# Fitting a Nanobody to a Helical-Repeat Surface: Side-Chain Chemistry at a Mixed Interface

The target is a bacterial HEAT repeat domain-containing protein, built from paired helices. The binder is a nanobody, a single antibody domain that makes contact mainly through three loops, CDR1 to CDR3. Every structure and every binding outcome below comes from computation; none was measured in a laboratory.

The site poses a mixed problem. Target residues Tyr58, Ile68, Ile72, Phe75, Val76 and Leu79 form a greasy surface, which calls for nonpolar partners. Around it lie acids (Asp15, Glu16, Asp52, Glu59, Asp62, Asp80) and a few lysines (Lys14, Lys55, Lys82), which call for opposite charge. A binder must satisfy both without burying a polar group against grease or setting like charges together.

Target sequence: MTIIDKLATSLHRKDEGPNQELAKEIANRDDRAAVKELVDNLHHSDKNIQSDCIKVLYEIGDLQPSLIAEYIQEFVAMLDHKNNRLVWGL

Starting binder sequence: QVQLVESGGGSVQAGGSLRLSCAASGYTGGLRLAGWFRQAPGKEREGVAALLVIGGLTYYADSVKGRFTVSLDNAKNTVYLQMNSLKPEDTALYYCAALRLPLGGRSPLGDDFYWGQGTQVTVSA

Folding the sequences together gives this model.
Amino acid sequence: MTIIDKLATSLHRKDEGPNQELAKEIANRDDRAAVKELVDNLHHSDKNIQSDCIKVLYEIGDLQPSLIAEYIQEFVAMLDHKNNRLVWGL
Amino acid sequence: QVQLVESGGGSVQAGGSLRLSCAASGYTGGLRLAGWFRQAPGKEREGVAALLVIGGLTYYADSVKGRFTVSLDNAKNTVYLQMNSLKPEDTALYYCAALRLPLGGRSPLGDDFYWGQGTQVTVSA
Repeated sequence: MTIIDKLATSLHRKDEGPNQELAKEIANRDDRAAVKELVDNLHHSDKNIQSDCIKVLYEIGDLQPSLIAEYIQEFVAMLDHKNNRLVWGL
Repeated sequence: QVQLVESGGGSVQAGGSLRLSCAASGYTGGLRLAGWFRQAPGKEREGVAALLVIGGLTYYADSVKGRFTVSLDNAKNTVYLQMNSLKPEDTALYYCAALRLPLGGRSPLGDDFYWGQGTQVTVSA
């Protein structure tokens, strides 16, 4: 079972409960491999999975920011990727 | 609906300073990540500085470390970029962008990304 299988979307849930519980588990265990798996899925083809990964990562950051600090460049890249203003730059 | 409005651009001589502002209008809360990007003519857009609001974590491009500082005024919902020791290669159109994740319920991620129209910074030798 992957971290992706535990996301609210994968559990067919409409609430944030599963994502919040997963974030607590990852933070409590200092589970750096789980954090990397979430980061690796920031560009997942399913937008609901993307959204869940981002939300879990931000909840982990609330609990233990040191777990996500090394990935700040990936968050910046995600912010750039979603920027429709490329029309201005083209 | 939230809109980002940049200000503070202009012309300055090398070695000078400017402070860019990115104000969010129509704010409803939940700001998580904010950043500054720039694009010079003929170059790809690059991330300049960012602030992950949780934990106060910051990012700076190597080319601006020690010269630029990103900050947030939560009361004004405004992200700043203080630019010191400016160089001609800092000349670009500067954009702010933000991610907001409202508390509670689930929403499509694409609706939580915002960006401004840009403000020009010109640094003369």

Numbering runs sequentially along each chain and does not follow an antibody scheme. In the starting design, binder Leu33 and Phe113 met the greasy surface, while binder Arg32 and Arg106 paired with target acids. This was the first reference; each design below was compared with the best one so far.

Design 1. The swap L33I, in CDR1, is likely a wash. Leu33 had packed against the target's Tyr58, Phe75 and Leu79; Ile33 kept Phe75 and Leu79 but lost Tyr58. The two side chains are equally greasy and alike in size, which may be why little changed. The starting design remained the reference.

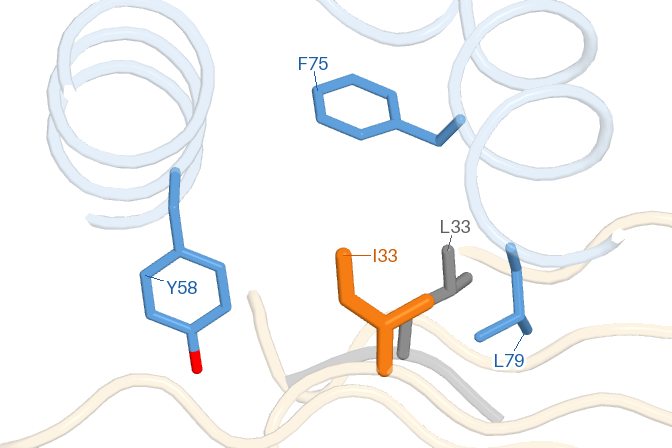
L33I in the binder, with the old side chain in gray, the new one in orange, and target residues Tyr58, Phe75 and Leu79 in blue. The close-ups each come from a single predicted structure, whose polar contacts are dashed; the discussion ignores those that don't recur across predictions.

Design 2. Predicted effect of I54R + G105S + G110D in the binder: strengthens binding to the target, by a plain margin. In CDR2, Ile54 had only packed on the target's Asp62; Arg54 added a salt bridge to it, though binder Arg32 lost its own. In CDR3, Ser105 gained a backbone hydrogen bond to Lys55, and Asp110, where glycine had made no steady contact, formed salt bridges with Lys47 and Lys82. Opposite charges probably helped, but the three swaps cannot be separated. All three were carried forward.

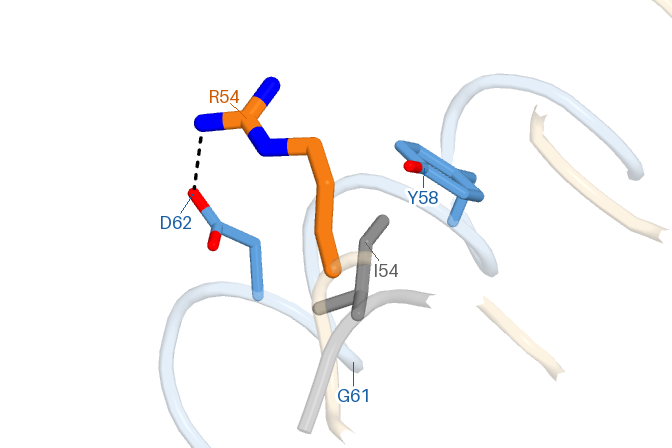
I54R in the binder, near target residues Tyr58, Gly61 and Asp62.

Design 3. With F113P, in CDR3, binding was predicted to improve plainly. Phe113 had packed on the target's Met78, Leu79 and Lys82; the smaller Pro113 kept only Leu79. The binder also shifted, and Arg32 gained salt bridges with Glu59 and Asp62. Those charge pairs may have repaid the lost packing, though the contacts at position 113 do not themselves explain the gain. Pro113 joined the reference.

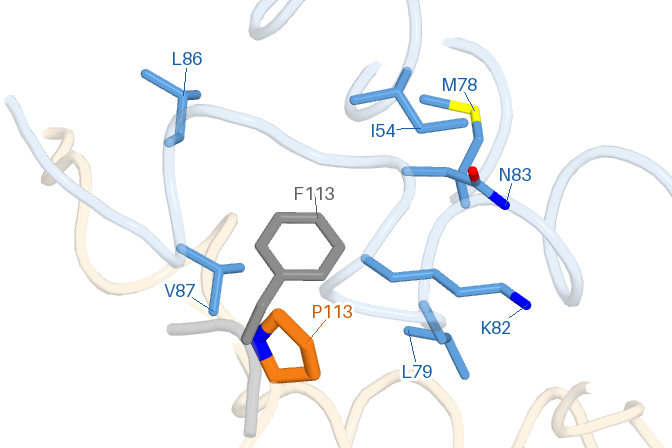
F113P in the binder, with target residues including Met78, Leu79 and Lys82.

Design 4. If A50W + Y59V + D111Q is applied to the binder, binding is predicted to go down, by a large margin. In the reference, Ala50 packed on the target's Val76, Tyr59 on Ile72, Gln73 and Val76, and Asp111 hydrogen-bonded to Ser51. The model gave no trustworthy placement for the new side chains, so the contacts cannot say which swap did the harm. The reference stood.

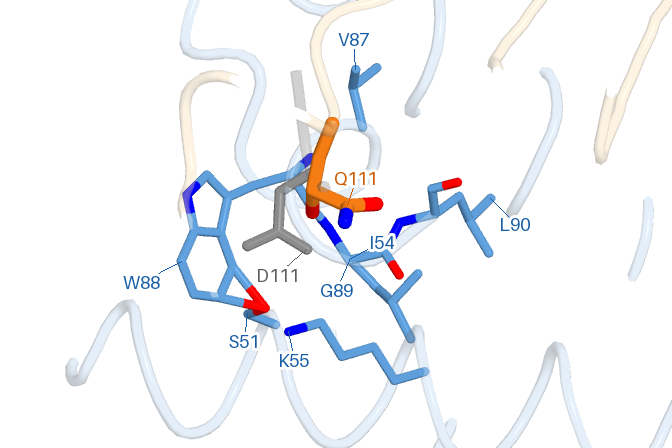
D111Q in the binder, with target residues including Ser51, Ile54 and Lys55.

Design 5. Computationally, the binder carrying G55S + L57W + Y59L, all in CDR2, bound far less favorably than the reference. Ser55 packed on the target's Asp62. Trp57 held Ala69 and gained Pro65 but gave up Ile68 and Ile72, while Leu59 lost Gln73 and reached Trp88. The larger side chain at 57 may have fitted poorly, but the blame is shared among three swaps. None was kept.

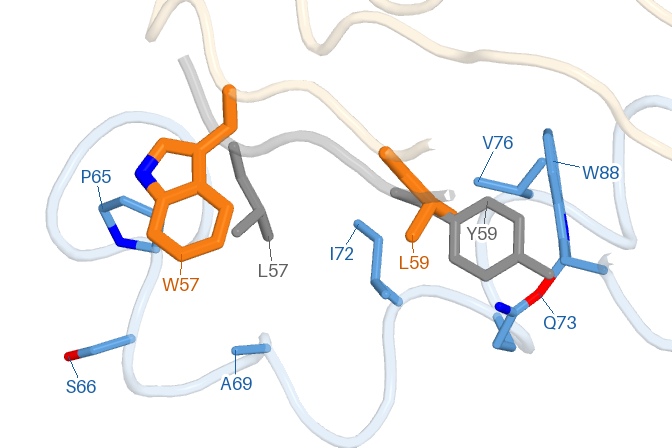
L57W and Y59L in the binder, with target residues including Pro65, Ala69, Ile72, Val76 and Trp88.

Design 6. Predicted annotation for L33N: strongly affinity-reducing. Asn33 still packed on the target's Tyr58 and Leu79, as Leu33 had, but the binder shifted and Arg32 lost its salt bridge with Glu59. A polar side chain against a greasy surface is the likely fault. Leu33 was retained.

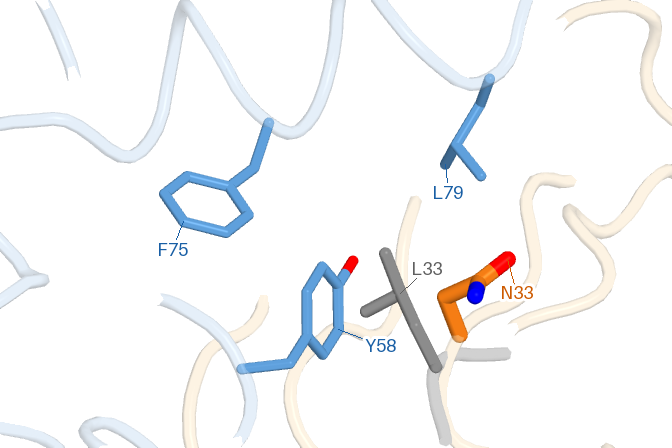
L33N in the binder, beside target residues Tyr58, Phe75 and Leu79.

Design 7. The swap Y59L, here on its own, is likely a large setback. Leu59 kept the target's Ile72 and Gln73 but exchanged Val76 for Trp88, and binder Phe37 also let go of Val76. Leucine is greasy enough for this surface, so the loss of the aromatic ring is the more probable cause. The reference kept Tyr59.

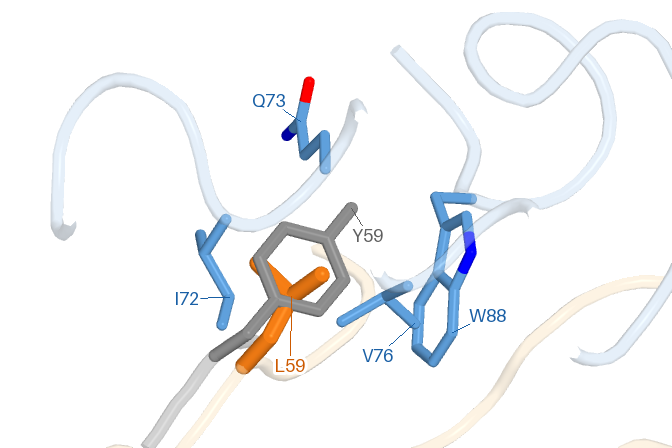
Y59L in the binder, near target residues Ile72, Gln73, Val76 and Trp88.

Design 8. Predicted effect of L52Y + Y59K + P113T in the binder: weakens binding to the target, severely. Tyr52 gained much, packing on Tyr58, Gly61, Ile68 and Ile72 and hydrogen-bonding to Asp62 and the backbone of Tyr58. Lys59 lost Val76, Thr113 still met Leu79, and Arg32 lost its bridge to Glu59 as the binder shifted. A charged lysine suits a greasy patch badly, which may have contributed, but no single swap can be blamed. The reference was unchanged.

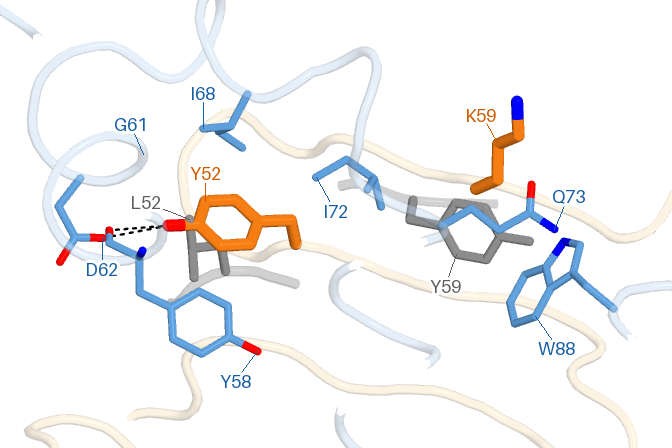
L52Y and Y59K in the binder, with target residues including Tyr58, Asp62, Ile72 and Gln73.

Design 9. With L99F + R106D + D112M, all in CDR3, binding was predicted to weaken greatly. Phe99 exchanged the target's Tyr58 for Met78 and kept Leu79; Met112 made no steady contact. Arg106 had bridged Asp52 and hydrogen-bonded to Thr9 and Arg13, whereas Asp106 merely grazed Lys14. Placing an acid near Asp15, Glu16 and Asp52 probably hurt, though the other swaps may share the cost. The reference held.

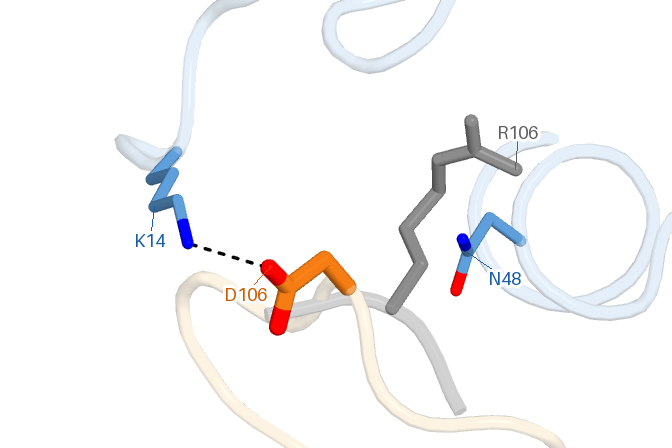
R106D in the binder, with the old binder laid onto the new pose and target residues Lys14 and Asn48 shown.

Design 10. If R54W + Y59F + D112W is applied to the binder, binding is predicted to go down by a large margin. Trp54 packed broadly, on the target's Tyr58, Gly61, Asp62, Pro65 and Ile68, but Arg54's positive charge beside Asp62 was gone. Phe59 lost Val76, Trp112 scarcely met His81, and in the shifted pose Arg32 lost its bridge to Glu59. Lost charge pairing is a plausible reason, not an isolated one. Arg54 stayed.

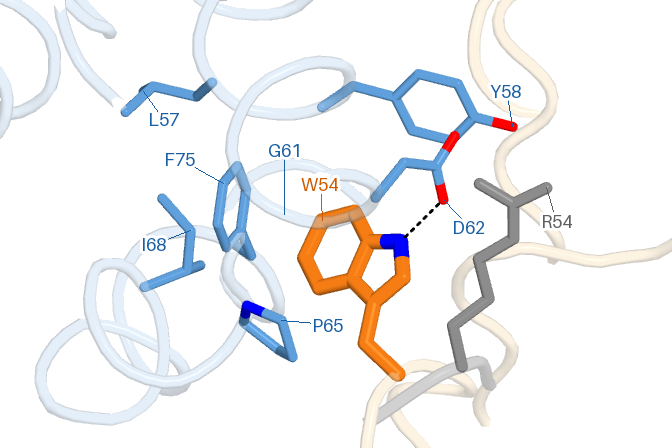
R54W in the binder, with the old binder laid onto the new pose and target residues including Tyr58, Asp62, Pro65 and Ile68.

Design 11. Computationally, the binder carrying R106K bound unfavorably compared with the reference, by a plain margin. Lys106 kept the salt bridge with the target's Asp52 and the hydrogen bond to Thr9, but lost the hydrogen bond to the backbone of Arg13 and the packing on Ala8. Charge alone therefore seems insufficient; arginine can form more hydrogen bonds than lysine. Arg106 was kept.

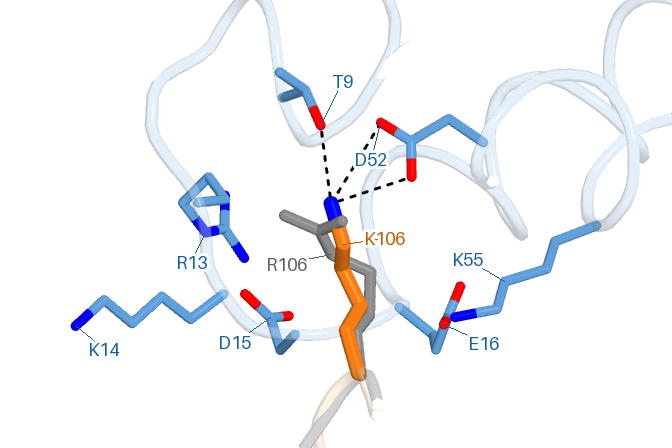
R106K in the binder, with target residues including Thr9, Arg13, Glu16 and Asp52.

Design 12. Predicted annotation for R32K + L33I + P113F: strongly affinity-reducing. Lys32 preserved every contact of Arg32, including the salt bridges with the target's Glu59 and Asp62. Ile33 exchanged Leu79 for Phe75, and Phe113 regained Lys82 while keeping Leu79. The binder shifted, and Leu99 let go of Leu79. The contacts do not explain so large a loss or single out a swap. The reference stood.

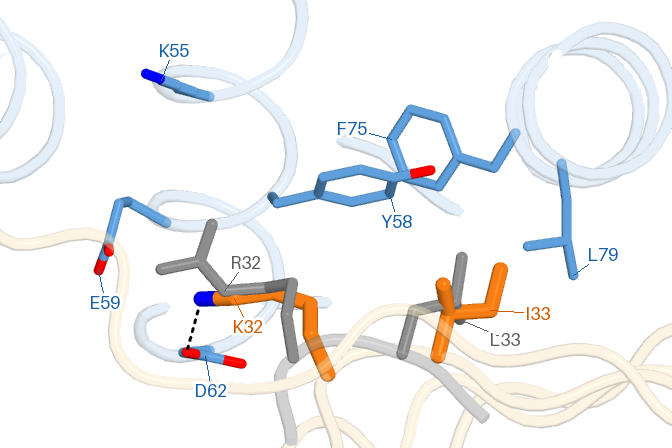
R32K and L33I in the binder, with target residues including Tyr58, Glu59, Asp62, Phe75 and Leu79.

Design 13. The combination L52Y + L57I + R106K is likely a large setback. Tyr52 hydrogen-bonded to the target's Asp62 and packed on Gly61, Ile68 and Phe75, and Ile57 held Ala69 and Ile72. Lys106, however, left its old partners for Glu59 and Asp62, while Arg32 lost Glu59. Abandoning the contacts around Asp52 probably cost more than the new ones returned, but the swaps came together. None was adopted.

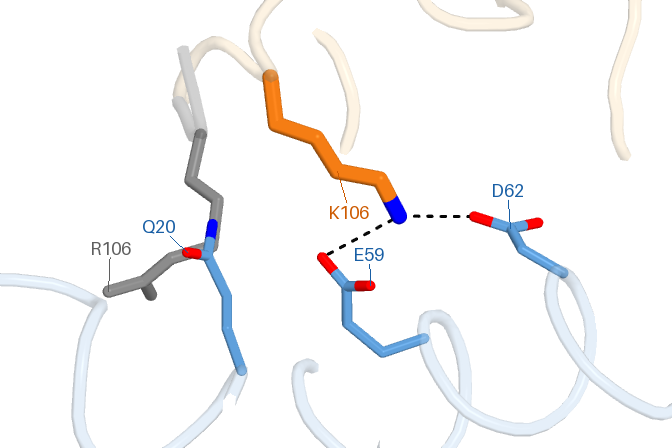
R106K in the binder, with the old binder laid onto the new pose and target residues Gln20, Glu59 and Asp62 shown.

Design 14. Predicted effect of L52G in the binder: weakens binding to the target, by a large margin. Leu52 had packed only on the target's Gly61; Gly52 made no steady contact, and binder Ala50 lost Val76. Removing a greasy side chain probably left a gap, though the few contacts lost look modest beside the outcome. Leu52 remained.

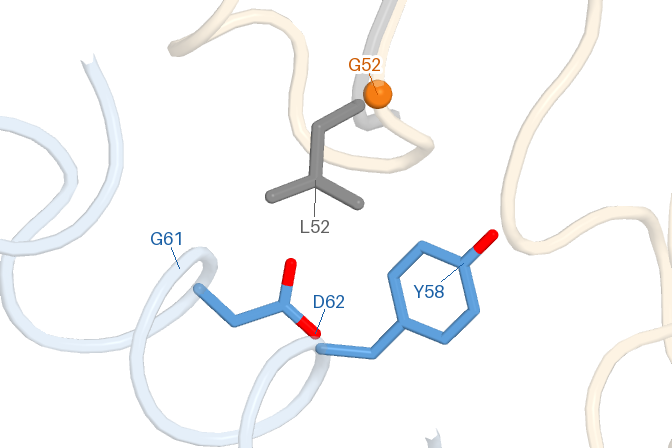
L52G in the binder, near target residues Tyr58, Gly61 and Asp62.

Design 15. With Y59M, binding was predicted to weaken greatly. Met59 kept the target's Ile72, Gln73 and Val76 and even added Trp88, so a tally of neighbors does not explain the loss. Methionine is greasy but has no aromatic ring, which may be what this spot misses. Tyr59 stayed in the reference.

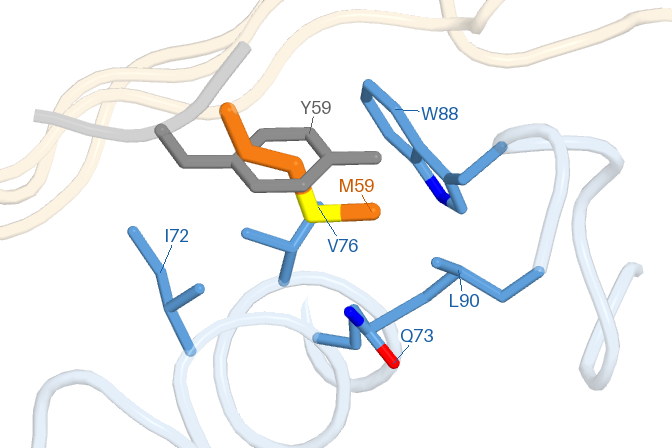
Y59M in the binder, with target residues including Ile72, Gln73, Val76 and Trp88.

Design 16. If Y59F is applied to the binder, binding is predicted to stay flat. Phe59 kept all three of Tyr59's partners, the target's Ile72, Gln73 and Val76. It retains the ring and lacks only the hydroxyl, which therefore seems dispensable. The reference was not replaced.

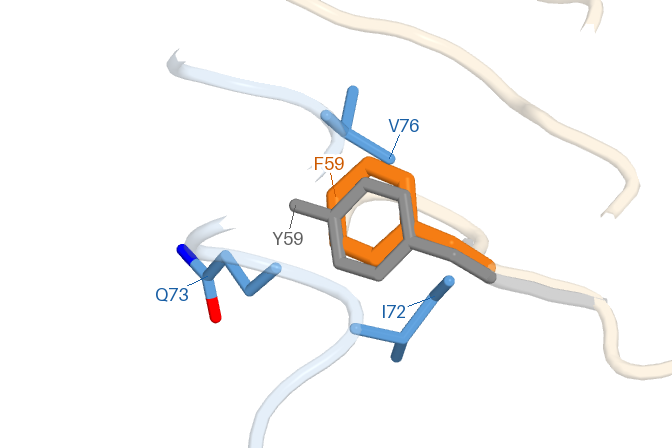
Y59F in the binder, with target residues Ile72, Gln73 and Val76.

The best design overall was thus the one reached in Design 3, carrying I54R + G105S + G110D + F113P. It was predicted to bind far better than the starting design, with moderate confidence in its modelled interface.

Final binder sequence: QVQLVESGGGSVQAGGSLRLSCAASGYTGGLRLAGWFRQAPGKEREGVAALLVRGGLTYYADSVKGRFTVSLDNAKNTVYLQMNSLKPEDTALYYCAALRLPLGSRSPLDDDPYWGQGTQVTVSA

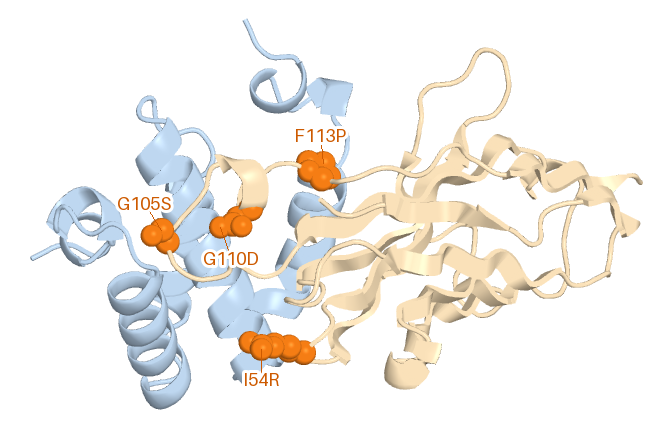
The whole final complex, with the target in pale blue, the binder in pale orange, and the side chains that differ from the start as orange spheres.

What does this target want from a binder? The predictions favor an aromatic side chain at position 59, against Ile72, Gln73 and Val76: phenylalanine served as well as tyrosine, while leucine and methionine each failed alone. At position 33 they favor a greasy residue; isoleucine matched leucine in the starting design, and asparagine did not. Leucine at 52 also appears important, since glycine there was costly, and tyrosine fared badly both times it was tried, though always alongside other swaps.

Charge matters at the edges. Arginine at 106 is favored among the target's Thr9, Arg13, Glu16 and Asp52; lysine was a poorer substitute, and aspartate appeared only in a failing combination. Arginine at 54, facing Asp62, and aspartate at 110, near target lysines, arrived with Ser105 in a successful trio, so their separate worth is unknown. Proline at 113 improved on phenylalanine when tested alone.

The predictions advise against polar groups on the greasy surface, and against judging a swap by its number of neighbors: several side chains gained contacts in designs that were predicted to bind far worse.